The starting design was a 119-residue nanobody, modeled with its three CDR loops spread across a set of strands and an adjoining helical surface on a DUF6894 family protein from Methylobacterium. All structures and effects on binding described here came from computation and are best read as informed guesses, since nothing was measured.

Target sequence: MPRYFFHFRDDHGSLGHVDTVLPDSGAARLAAIKMMGKVLSGEAEKMTLSEMWHLEVVDGAEAPVFALQIHSTSTGRNRRLAN

Starting nanobody: QVQLVESGGGLVQPGGSLRLSCAASGSIDNILRIGWYRQAPGEQRESVASMNVRGRADYADSVKGRFTISRDNAKNTVALQMNSLKPEDTAVYYCHAVVFEAPDLIEYWGQGTQVTVSS

In silico complex, binder last:
């Protein structure tokens, strides 16, 4: 089974990376979407909010397989928090 | 798998200080977020302080300016410095970690350590 590499980041930088073997690129895309859903669910409980999330999936040859970007927009916000 | 072990709880007078420590072991390379929750008797467990992989800290409003979370990557520990303690800070304090374990994201909890601030 192929190995897939998952890279997570937000508008402040890298949040981590992991890899695993999966049957195919469809399974890798599904895993990526499910993991990002859990990241966002945990974020809902915090008072501090990232404005952008990015997940990139590559295979063992570093070829792109899937990418997901999520943006949030808050009306009335005047500045971005640094970190 | 990740294991979390808390230490540093105890009895302290109001206005005093305590330092909690959490030692993380196992498959800890992919921690997204690590921090502290607390639960007083009859209350819901609440987030106190947390830190992401980049060292950005988030605090509950009730502890801002009094508590400081810090990380020692060489020892794989996270500490909570608690100053100006109040009776309302009395609770069991839990270490909590969110870890990427592809294809999943898993939460881990420590056993808890009691903090008691006598009035």
């Amino acid at each position: 089974m192929p190995r897939y590499f998952f890279h997570f980041r937000d508008d402040h930088g890298s949040l981590g990376h992991v890899d695993t073997v999966l049957p195919d690129s469809g399974a890798a895309r599904l895993a990526a979407i499910k993991m990002m859903g859990k990241v966002l669910s945990g974020e809902a409980e915090k008072m501090t909010l990232s404005e952008m999330w990015h997940l990139e999936v590559v295979d063992g040859a570093e070829a792109p397989v899937f990418a997901l970007q999520i943006h949030s927009t808050s009306t009335g916000r005047n500045r971005r928090l640094a970190n | 798998q990740v294991q979390l072990v808390e230490s540093g709880g105890g009895l302290v007078q109001p206005g005093g200080s305590l330092r909690l420590s959490c030692a993380a072991s196992g498959s800890i390379d992919n921690i997204l977020r690590i921090g502290w929750y607390r639960q007083a008797p009859g209350e819901q467990r609440e987030s106190v302080a947390s830190m992401n992989v980049r060292g950005r800290a988030d605090y509950a409003d009730s502890v801002k300016g009094r508590f400081t979370i810090s990380r020692d990557n060489a020892k794989n520990t996270v500490a909570l410095q608690m100053n100006s303690l109040k009776p309302e800070d009395t609770a069991v304090y839990y270490c909590h970690a969110v870890v990427f374990e592809a294809p999943d994201l898993i939460e881990y909890w420590g056993q808890g350590t009691q903090v008691t601030v006598s009035s």

Numbering runs sequentially along each chain, without an antibody scheme. In CDR1, N30 rested on target V18, and L32 bridged strand and helix at target L15 and V39. In CDR2, V53 met target L15, R54 paired with target D10 and hydrogen-bonded to the nearby backbone, and R56 lay against target T48. CDR3 set F100 against target F8, V18 and V39, and A102 against target V18, T20 and M35. Its D104 formed a salt bridge with target K38, while L105 covered target K38 and V39.

The first round tried L32Y, and predicted recognition of the target was better. Tyrosine kept leucine's contacts with target L15 and V39 and added a hydrogen bond to target E43, so it probably suited a greasy patch with an acidic rim. Elsewhere, binder Y37 gained a hydrogen bond to target K46, and R56 left target T48. This variant became the running best.

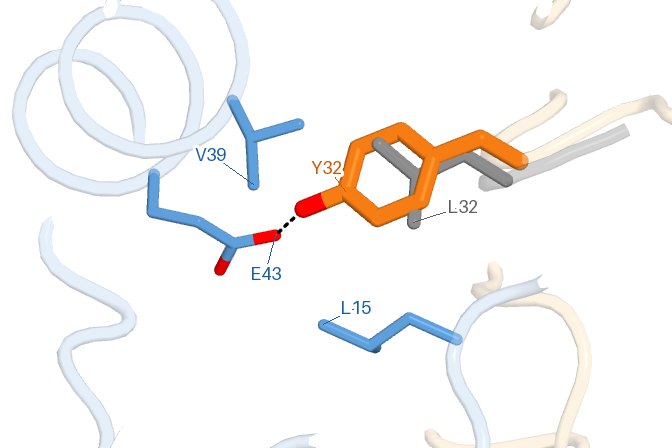
L32Y beside target L15, V39 and E43, with the old side chain gray, the new one orange and target residues blue. Throughout, dashed lines are the polar contacts of just the one model drawn; the discussion ignores those that don't recur across predictions.

With V53T and D58K together in CDR2, the computed bond with the target was weaker than in the running best. Threonine only grazed target S14 and L15, where valine had sat against L15, while lysine met target T48 as aspartate had. Either the looser fit or the charge reversal could have been responsible.

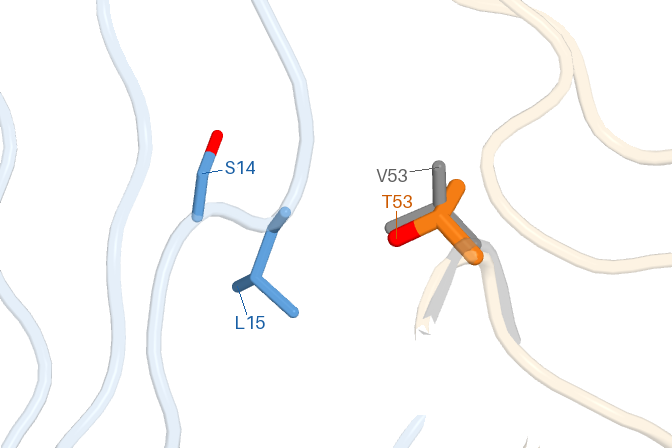
V53T with target S14 and L15.

In silico, L105S lowered affinity sharply. Serine still reached target K38 but lost V39, and binder A102 slipped off target V18. New contacts from Y32 and F100 did not compensate. Leucine had presumably covered the nonpolar face of the helix in a way that a short, polar side chain could not.

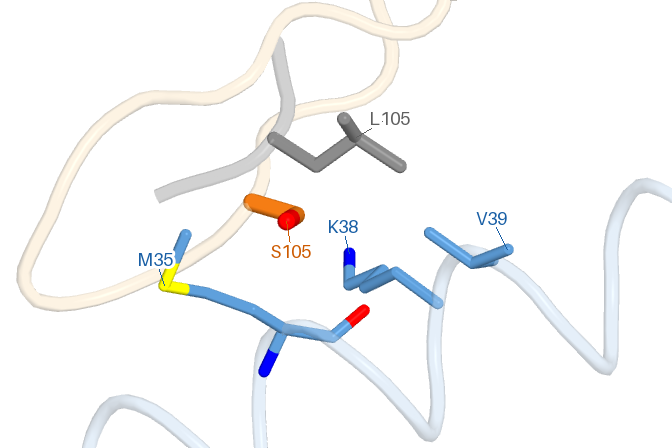
L105S with target M35, K38 and V39.

The modeled complex suggested that R33K, in CDR1, loosened binding. Arginine had formed a salt bridge with target E43 and lain along K46, whereas lysine merely brushed target G42. The hydrogen bond from binder Y37 also disappeared. Since the charge was unchanged, arginine's reach and broad guanidinium group seemed to be what mattered.

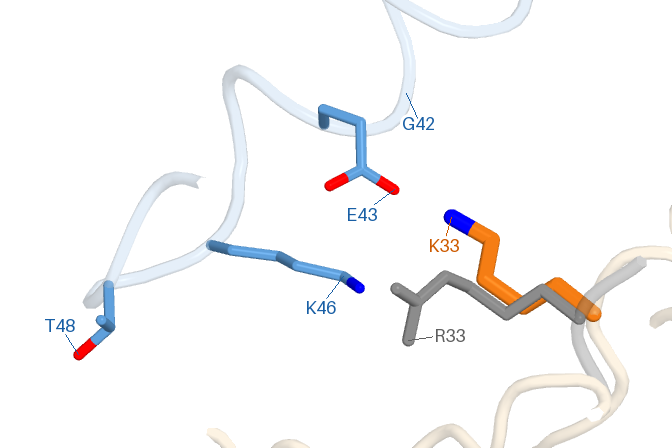
R33K with target G42, E43, K46 and T48.

The effect of D104P with L105R on predicted engagement was a large reduction, and the nanobody could not be placed reliably. D104 had only skimmed target M35 and K38 in the running best, but L105 had covered K38 and V39. Arginine may have been repelled by the target lysine, or proline may have distorted CDR3.

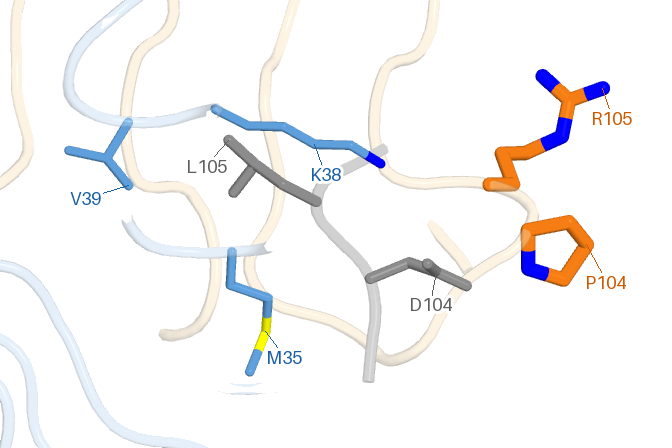
L105R and D104P, laid onto the earlier design's pose, with target M35, K38 and V39.

In the Y32V, D58S variant, predicted recognition was far poorer, again without a trustworthy pose. The pair removed the tyrosine spanning target L15, V39 and E43 and the aspartate beside target T48. Valine could not replace tyrosine's reach or hydrogen bond, although its share of the loss was not isolated.

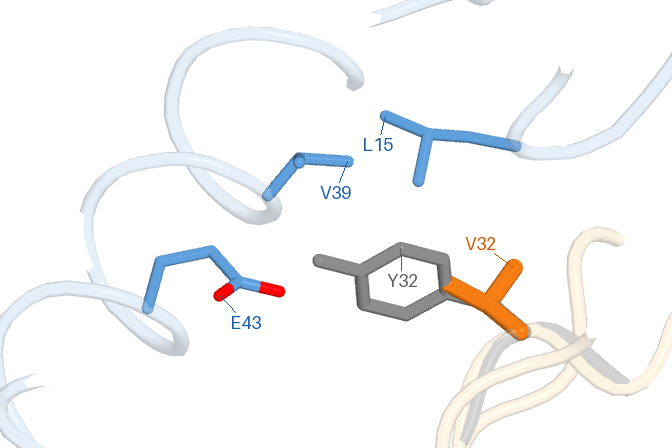
Y32V, laid onto the earlier design's pose, with target L15, V39 and E43.

Combining R33G with F100I made the computed association much weaker and left the docking uncertain. Glycine discarded the side chain that had engaged target E43 and K46, and isoleucine replaced the ring that had lain against target F8, V18 and V39. Either change might have been enough.

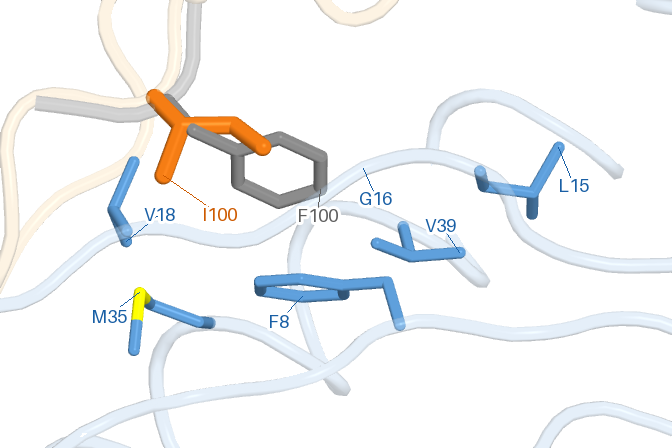
F100I with target F8, L15, G16, V18, M35 and V39.

The next round paired N30S with V53S, which raised affinity in silico. S30 only skirted target H17 and V18, making less contact than asparagine had with V18. S53 traded valine's nonpolar contact for a hydrogen bond to the backbone of target L15, and binder Y37 settled against target K46. Small hydroxyl side chains plausibly suited the exposed strand backbone, though neither was tested alone. Both serines joined the running best.

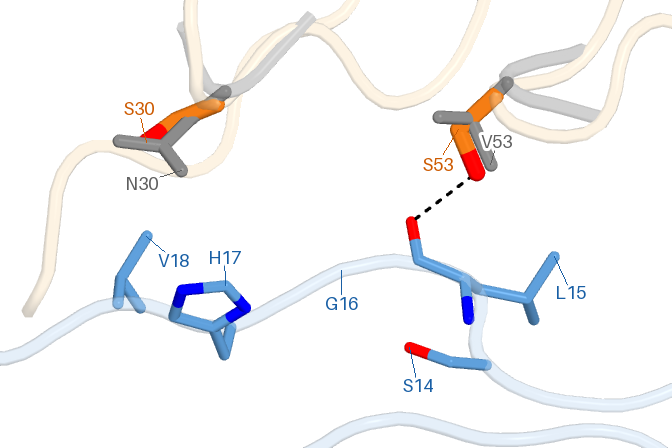
V53S and N30S with target S14, L15, G16, H17 and V18.

Modeling suggested that D58N with F100N loosened binding greatly, and no dependable pose emerged. The first substitution was a modest change beside target T48. The second put a polar amide where phenylalanine had met target F8, V18 and V39, making it the likelier culprit.

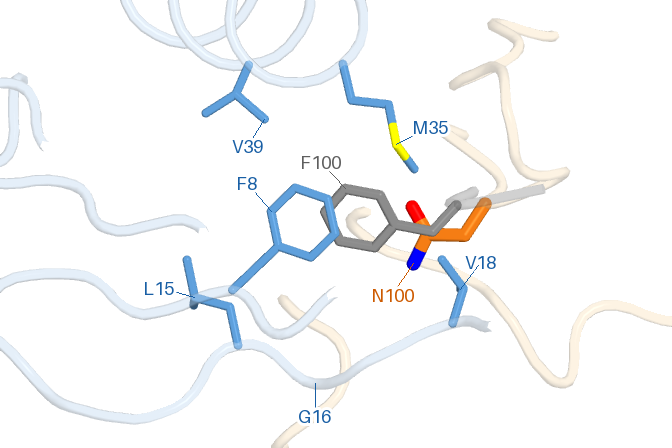
F100N with target F8, L15, G16, V18, M35 and V39.

Under Y32R and D104N, predicted engagement was reduced, and the nanobody docked differently. Arginine left target L15 and V39, formed salt bridges with target D10 and E43, lay against target T48 and W53, and hydrogen-bonded to target S50. N104 had no lasting contact where aspartate had made a faint one. The new charge pairs belonged to another arrangement and brought no net benefit.

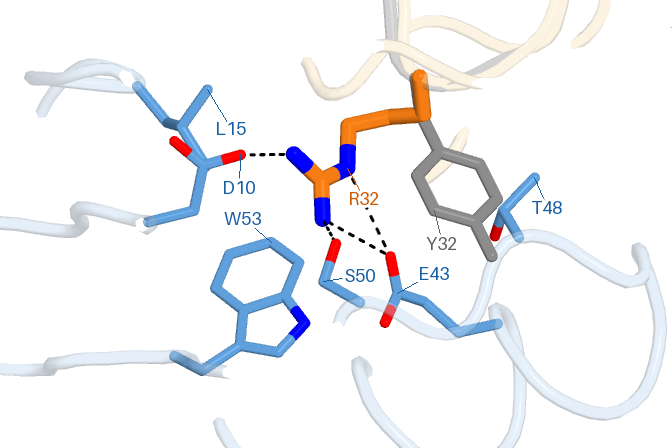
Y32R with target D10, L15, E43, T48, S50 and W53, with the old binder laid onto the new pose.

In the R54Y, P103A variant, predicted recognition was better. Tyrosine gave up arginine's salt bridge and backbone hydrogen bonds, but hydrogen-bonded to target D10 and rested across D10, H12, G13 and L15. A103, like proline, stayed at the fringe near target T20, L22, A31 and M35.

CDR1 gained backbone hydrogen bonds, from S30 to target H17 and from Y32 to target V39 and E43, while binder Y37, S53 and D58 each gave up a contact. The ring may have seated the whole nanobody more snugly, though a more flexible CDR3 could also have helped. Both substitutions entered the running best.

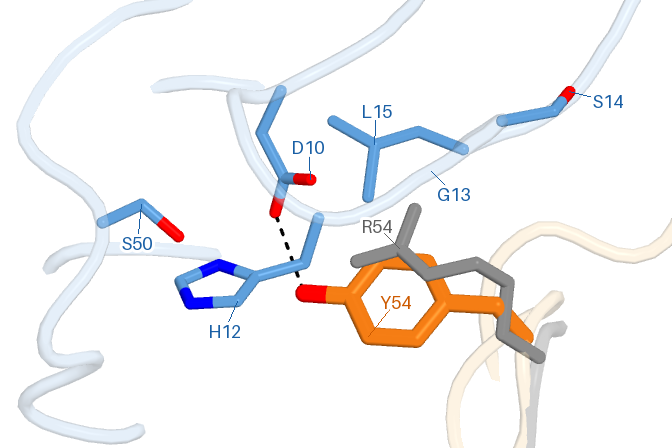
R54Y with target D10, H12, G13, S14, L15 and S50.

With S53T and A103P, the computed bond was weaker than in the running best. Threonine hydrogen-bonded to the backbone of target L15, where serine now used S14, and proline remained peripheral. Binder R56 and A102 gained contacts, but S30 and Y32 lost their backbone hydrogen bonds. An extra methyl group or a stiffer loop might have nudged CDR1 out of place.

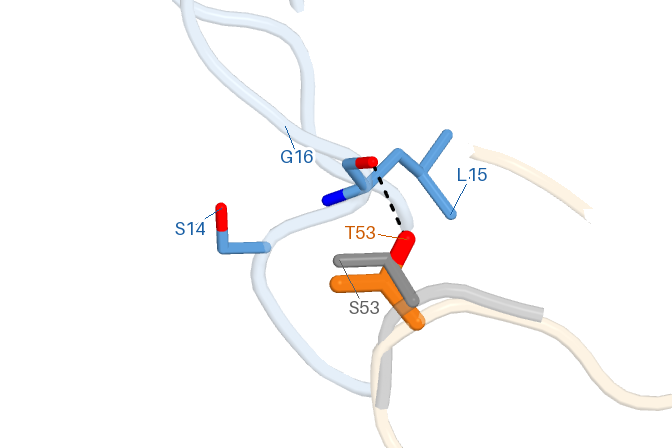
S53T with target S14, L15 and G16.

In silico, restoring two original residues through S30N and Y54R lowered affinity steeply. Asparagine lost the hydrogen bond to the backbone of target H17. Arginine recovered its salt bridge with target D10 and its bonds to the G13 and S14 backbone, yet binder Y32 and R33 lost their hold on the helix backbone. Scattered new contacts did not offset this.

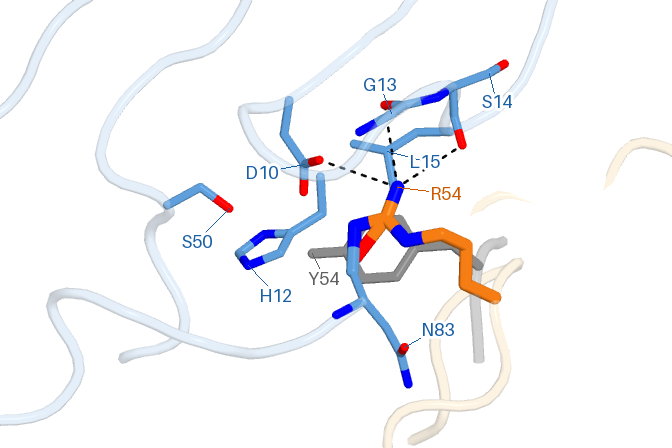
Y54R with target D10, H12, G13, S14, L15 and S50.

The model suggested that Y54R with D58Y also loosened binding greatly. Y58 lay against target K46 and T48, where aspartate had hardly reached K46, and R54 again paired with target D10. However, binder Y32 and R33 lost the same backbone bonds, this time with S30 retained.

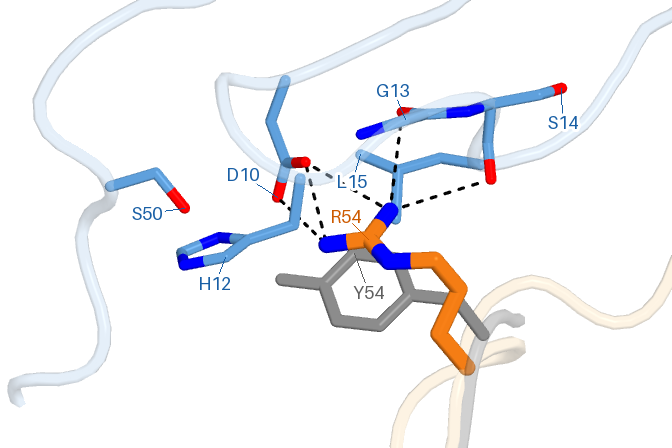
Y54R with target D10, H12, G13, S14, L15 and S50.

The effect of S50M, in the binder's CDR2, was reduced engagement in the prediction. Serine had just reached target K46, and methionine found no stable partner. Binder R33 switched from target E43 and K46 to a salt bridge with target E45, and S30 lost its backbone bond. The added bulk probably acted indirectly, by displacing neighbors.

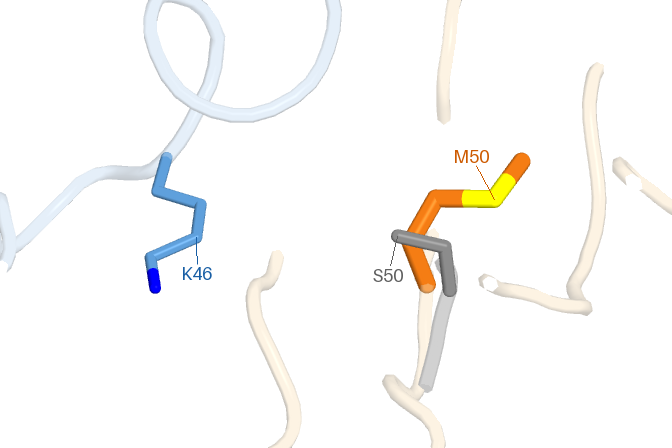
Binder S50M with target K46.

In the Y32T variant, predicted recognition was far poorer, with no credible placement of the nanobody. This substitution alone removed the ring against target L15 and V39 and the hydrogen bonds to target V39 and E43. Threonine had a hydroxyl too, but presumably lacked the length to span strand and helix.

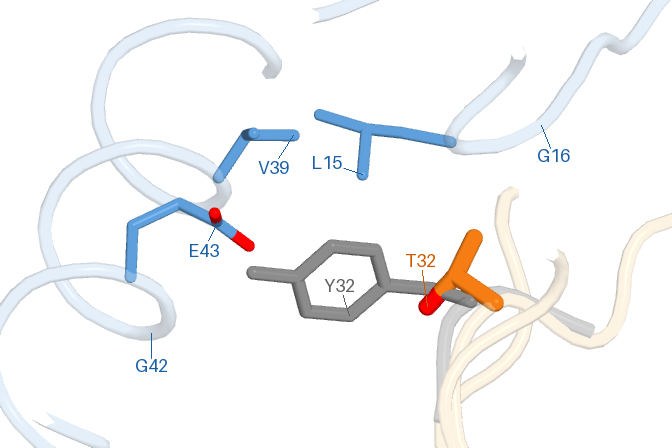
Y32T, laid onto the earlier design's pose, with target L15, G16, V39, G42 and E43.

Pairing Y54R with A102N left the computed bond much weaker than in the running best. Asparagine, like alanine, made only glancing contact with target V18 and T20. Arginine regained target D10, and once more binder Y32 and R33 came off the helix backbone. Seeing that pattern with three different partner substitutions pointed to position 54, without strictly isolating it.

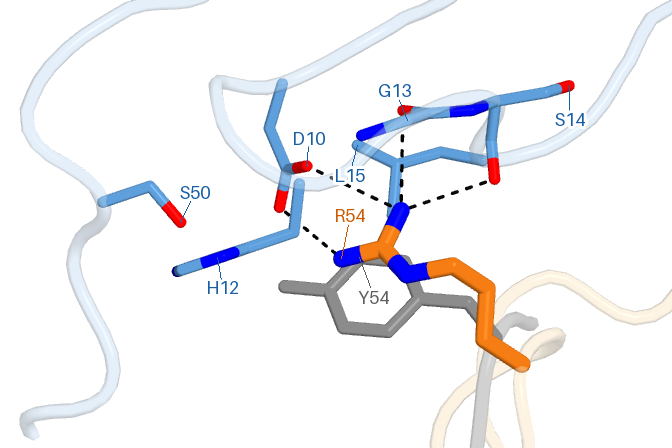
Y54R with target D10, H12, G13, S14, L15 and S50.

In silico, Y32V with R33S lowered affinity severely and gave no convincing pose. Together the original side chains had linked target L15 to V39, G42, E43 and K46. Shortening both probably deprived CDR1 of its grip on the helix.

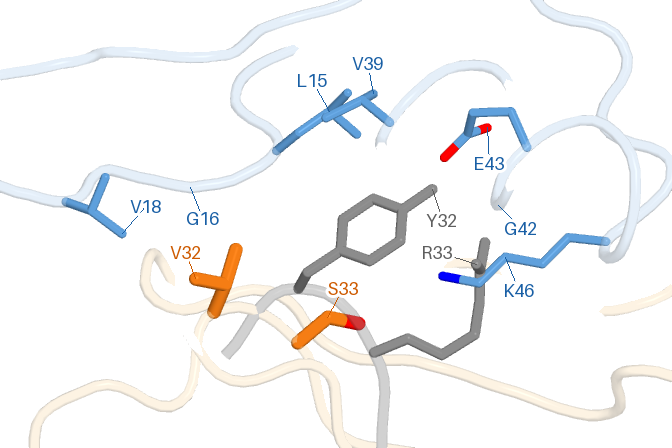
Y32V and R33S with target L15, G16, V18, V39, G42, E43 and K46.

The modeled complex suggested that Y32F with L105F loosened binding greatly, in a different pose. F32 left the helix for target F8 and the strand from L15 to V18. F105 kept target K38 but exchanged V39 for F8, V18 and M35. Either the missing hydroxyl or the extra bulk in CDR3 could have driven the shift.

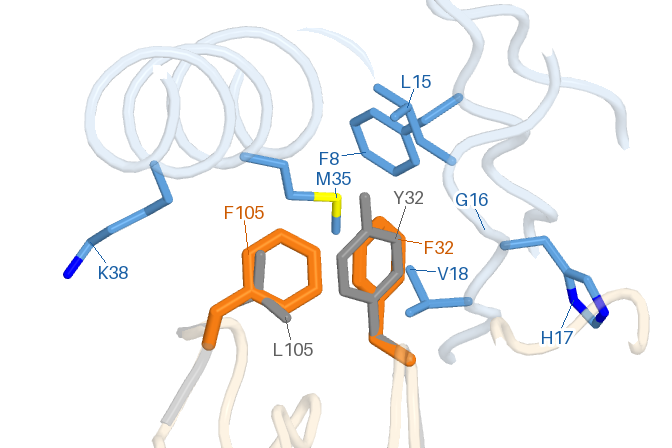
Y32F and L105F with target F8, L15, G16, H17, V18, M35 and K38, with the old binder laid onto the new pose.

The best design overall carried N30S, L32Y, V53S, R54Y and P103A. It was predicted to bind far better than the start, and its interface was modeled with confidence.

Final nanobody: QVQLVESGGGLVQPGGSLRLSCAASGSIDSIYRIGWYRQAPGEQRESVASMNSYGRADYADSVKGRFTISRDNAKNTVALQMNSLKPEDTAVYYCHAVVFEAADLIEYWGQGTQVTVSS

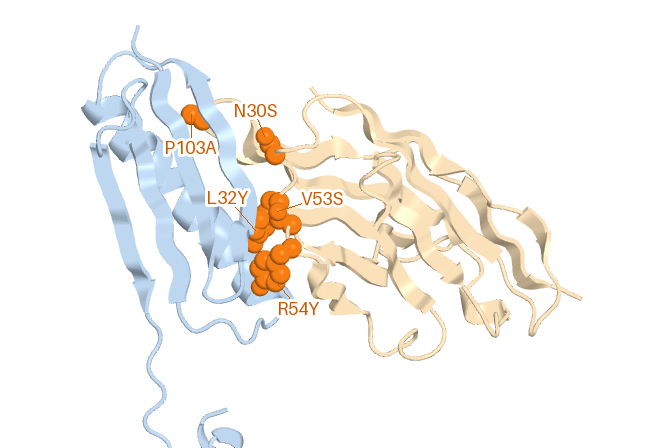
The final complex, with the target pale blue, the binder pale orange and side chains that differ from the start shown as orange spheres.

For this target, the predictions favored a nonpolar center bordered by well-placed polar groups. The firmest preferences were tyrosine at binder position 32, spanning target L15 and V39 to reach E43, arginine at 33 for target E43 and K46, and leucine at 105 against target K38 and V39. Evidence from paired substitutions also favored tyrosine at 54 over target D10, H12 and G13, phenylalanine at 100 against target F8, V18 and V39, and small serines at 30 and 53 for the strand backbone. At the edges, binder S47 and D104 met target K46 and K38, and R56 rested on target T48.

The predictions argued against short side chains at 32, lysine at 33, methionine at 50, serine at 105 and, less directly, arginine at 54. They gave little reason to add a salt bridge or a larger contact when it came with the loss of CDR1's hold on the helix.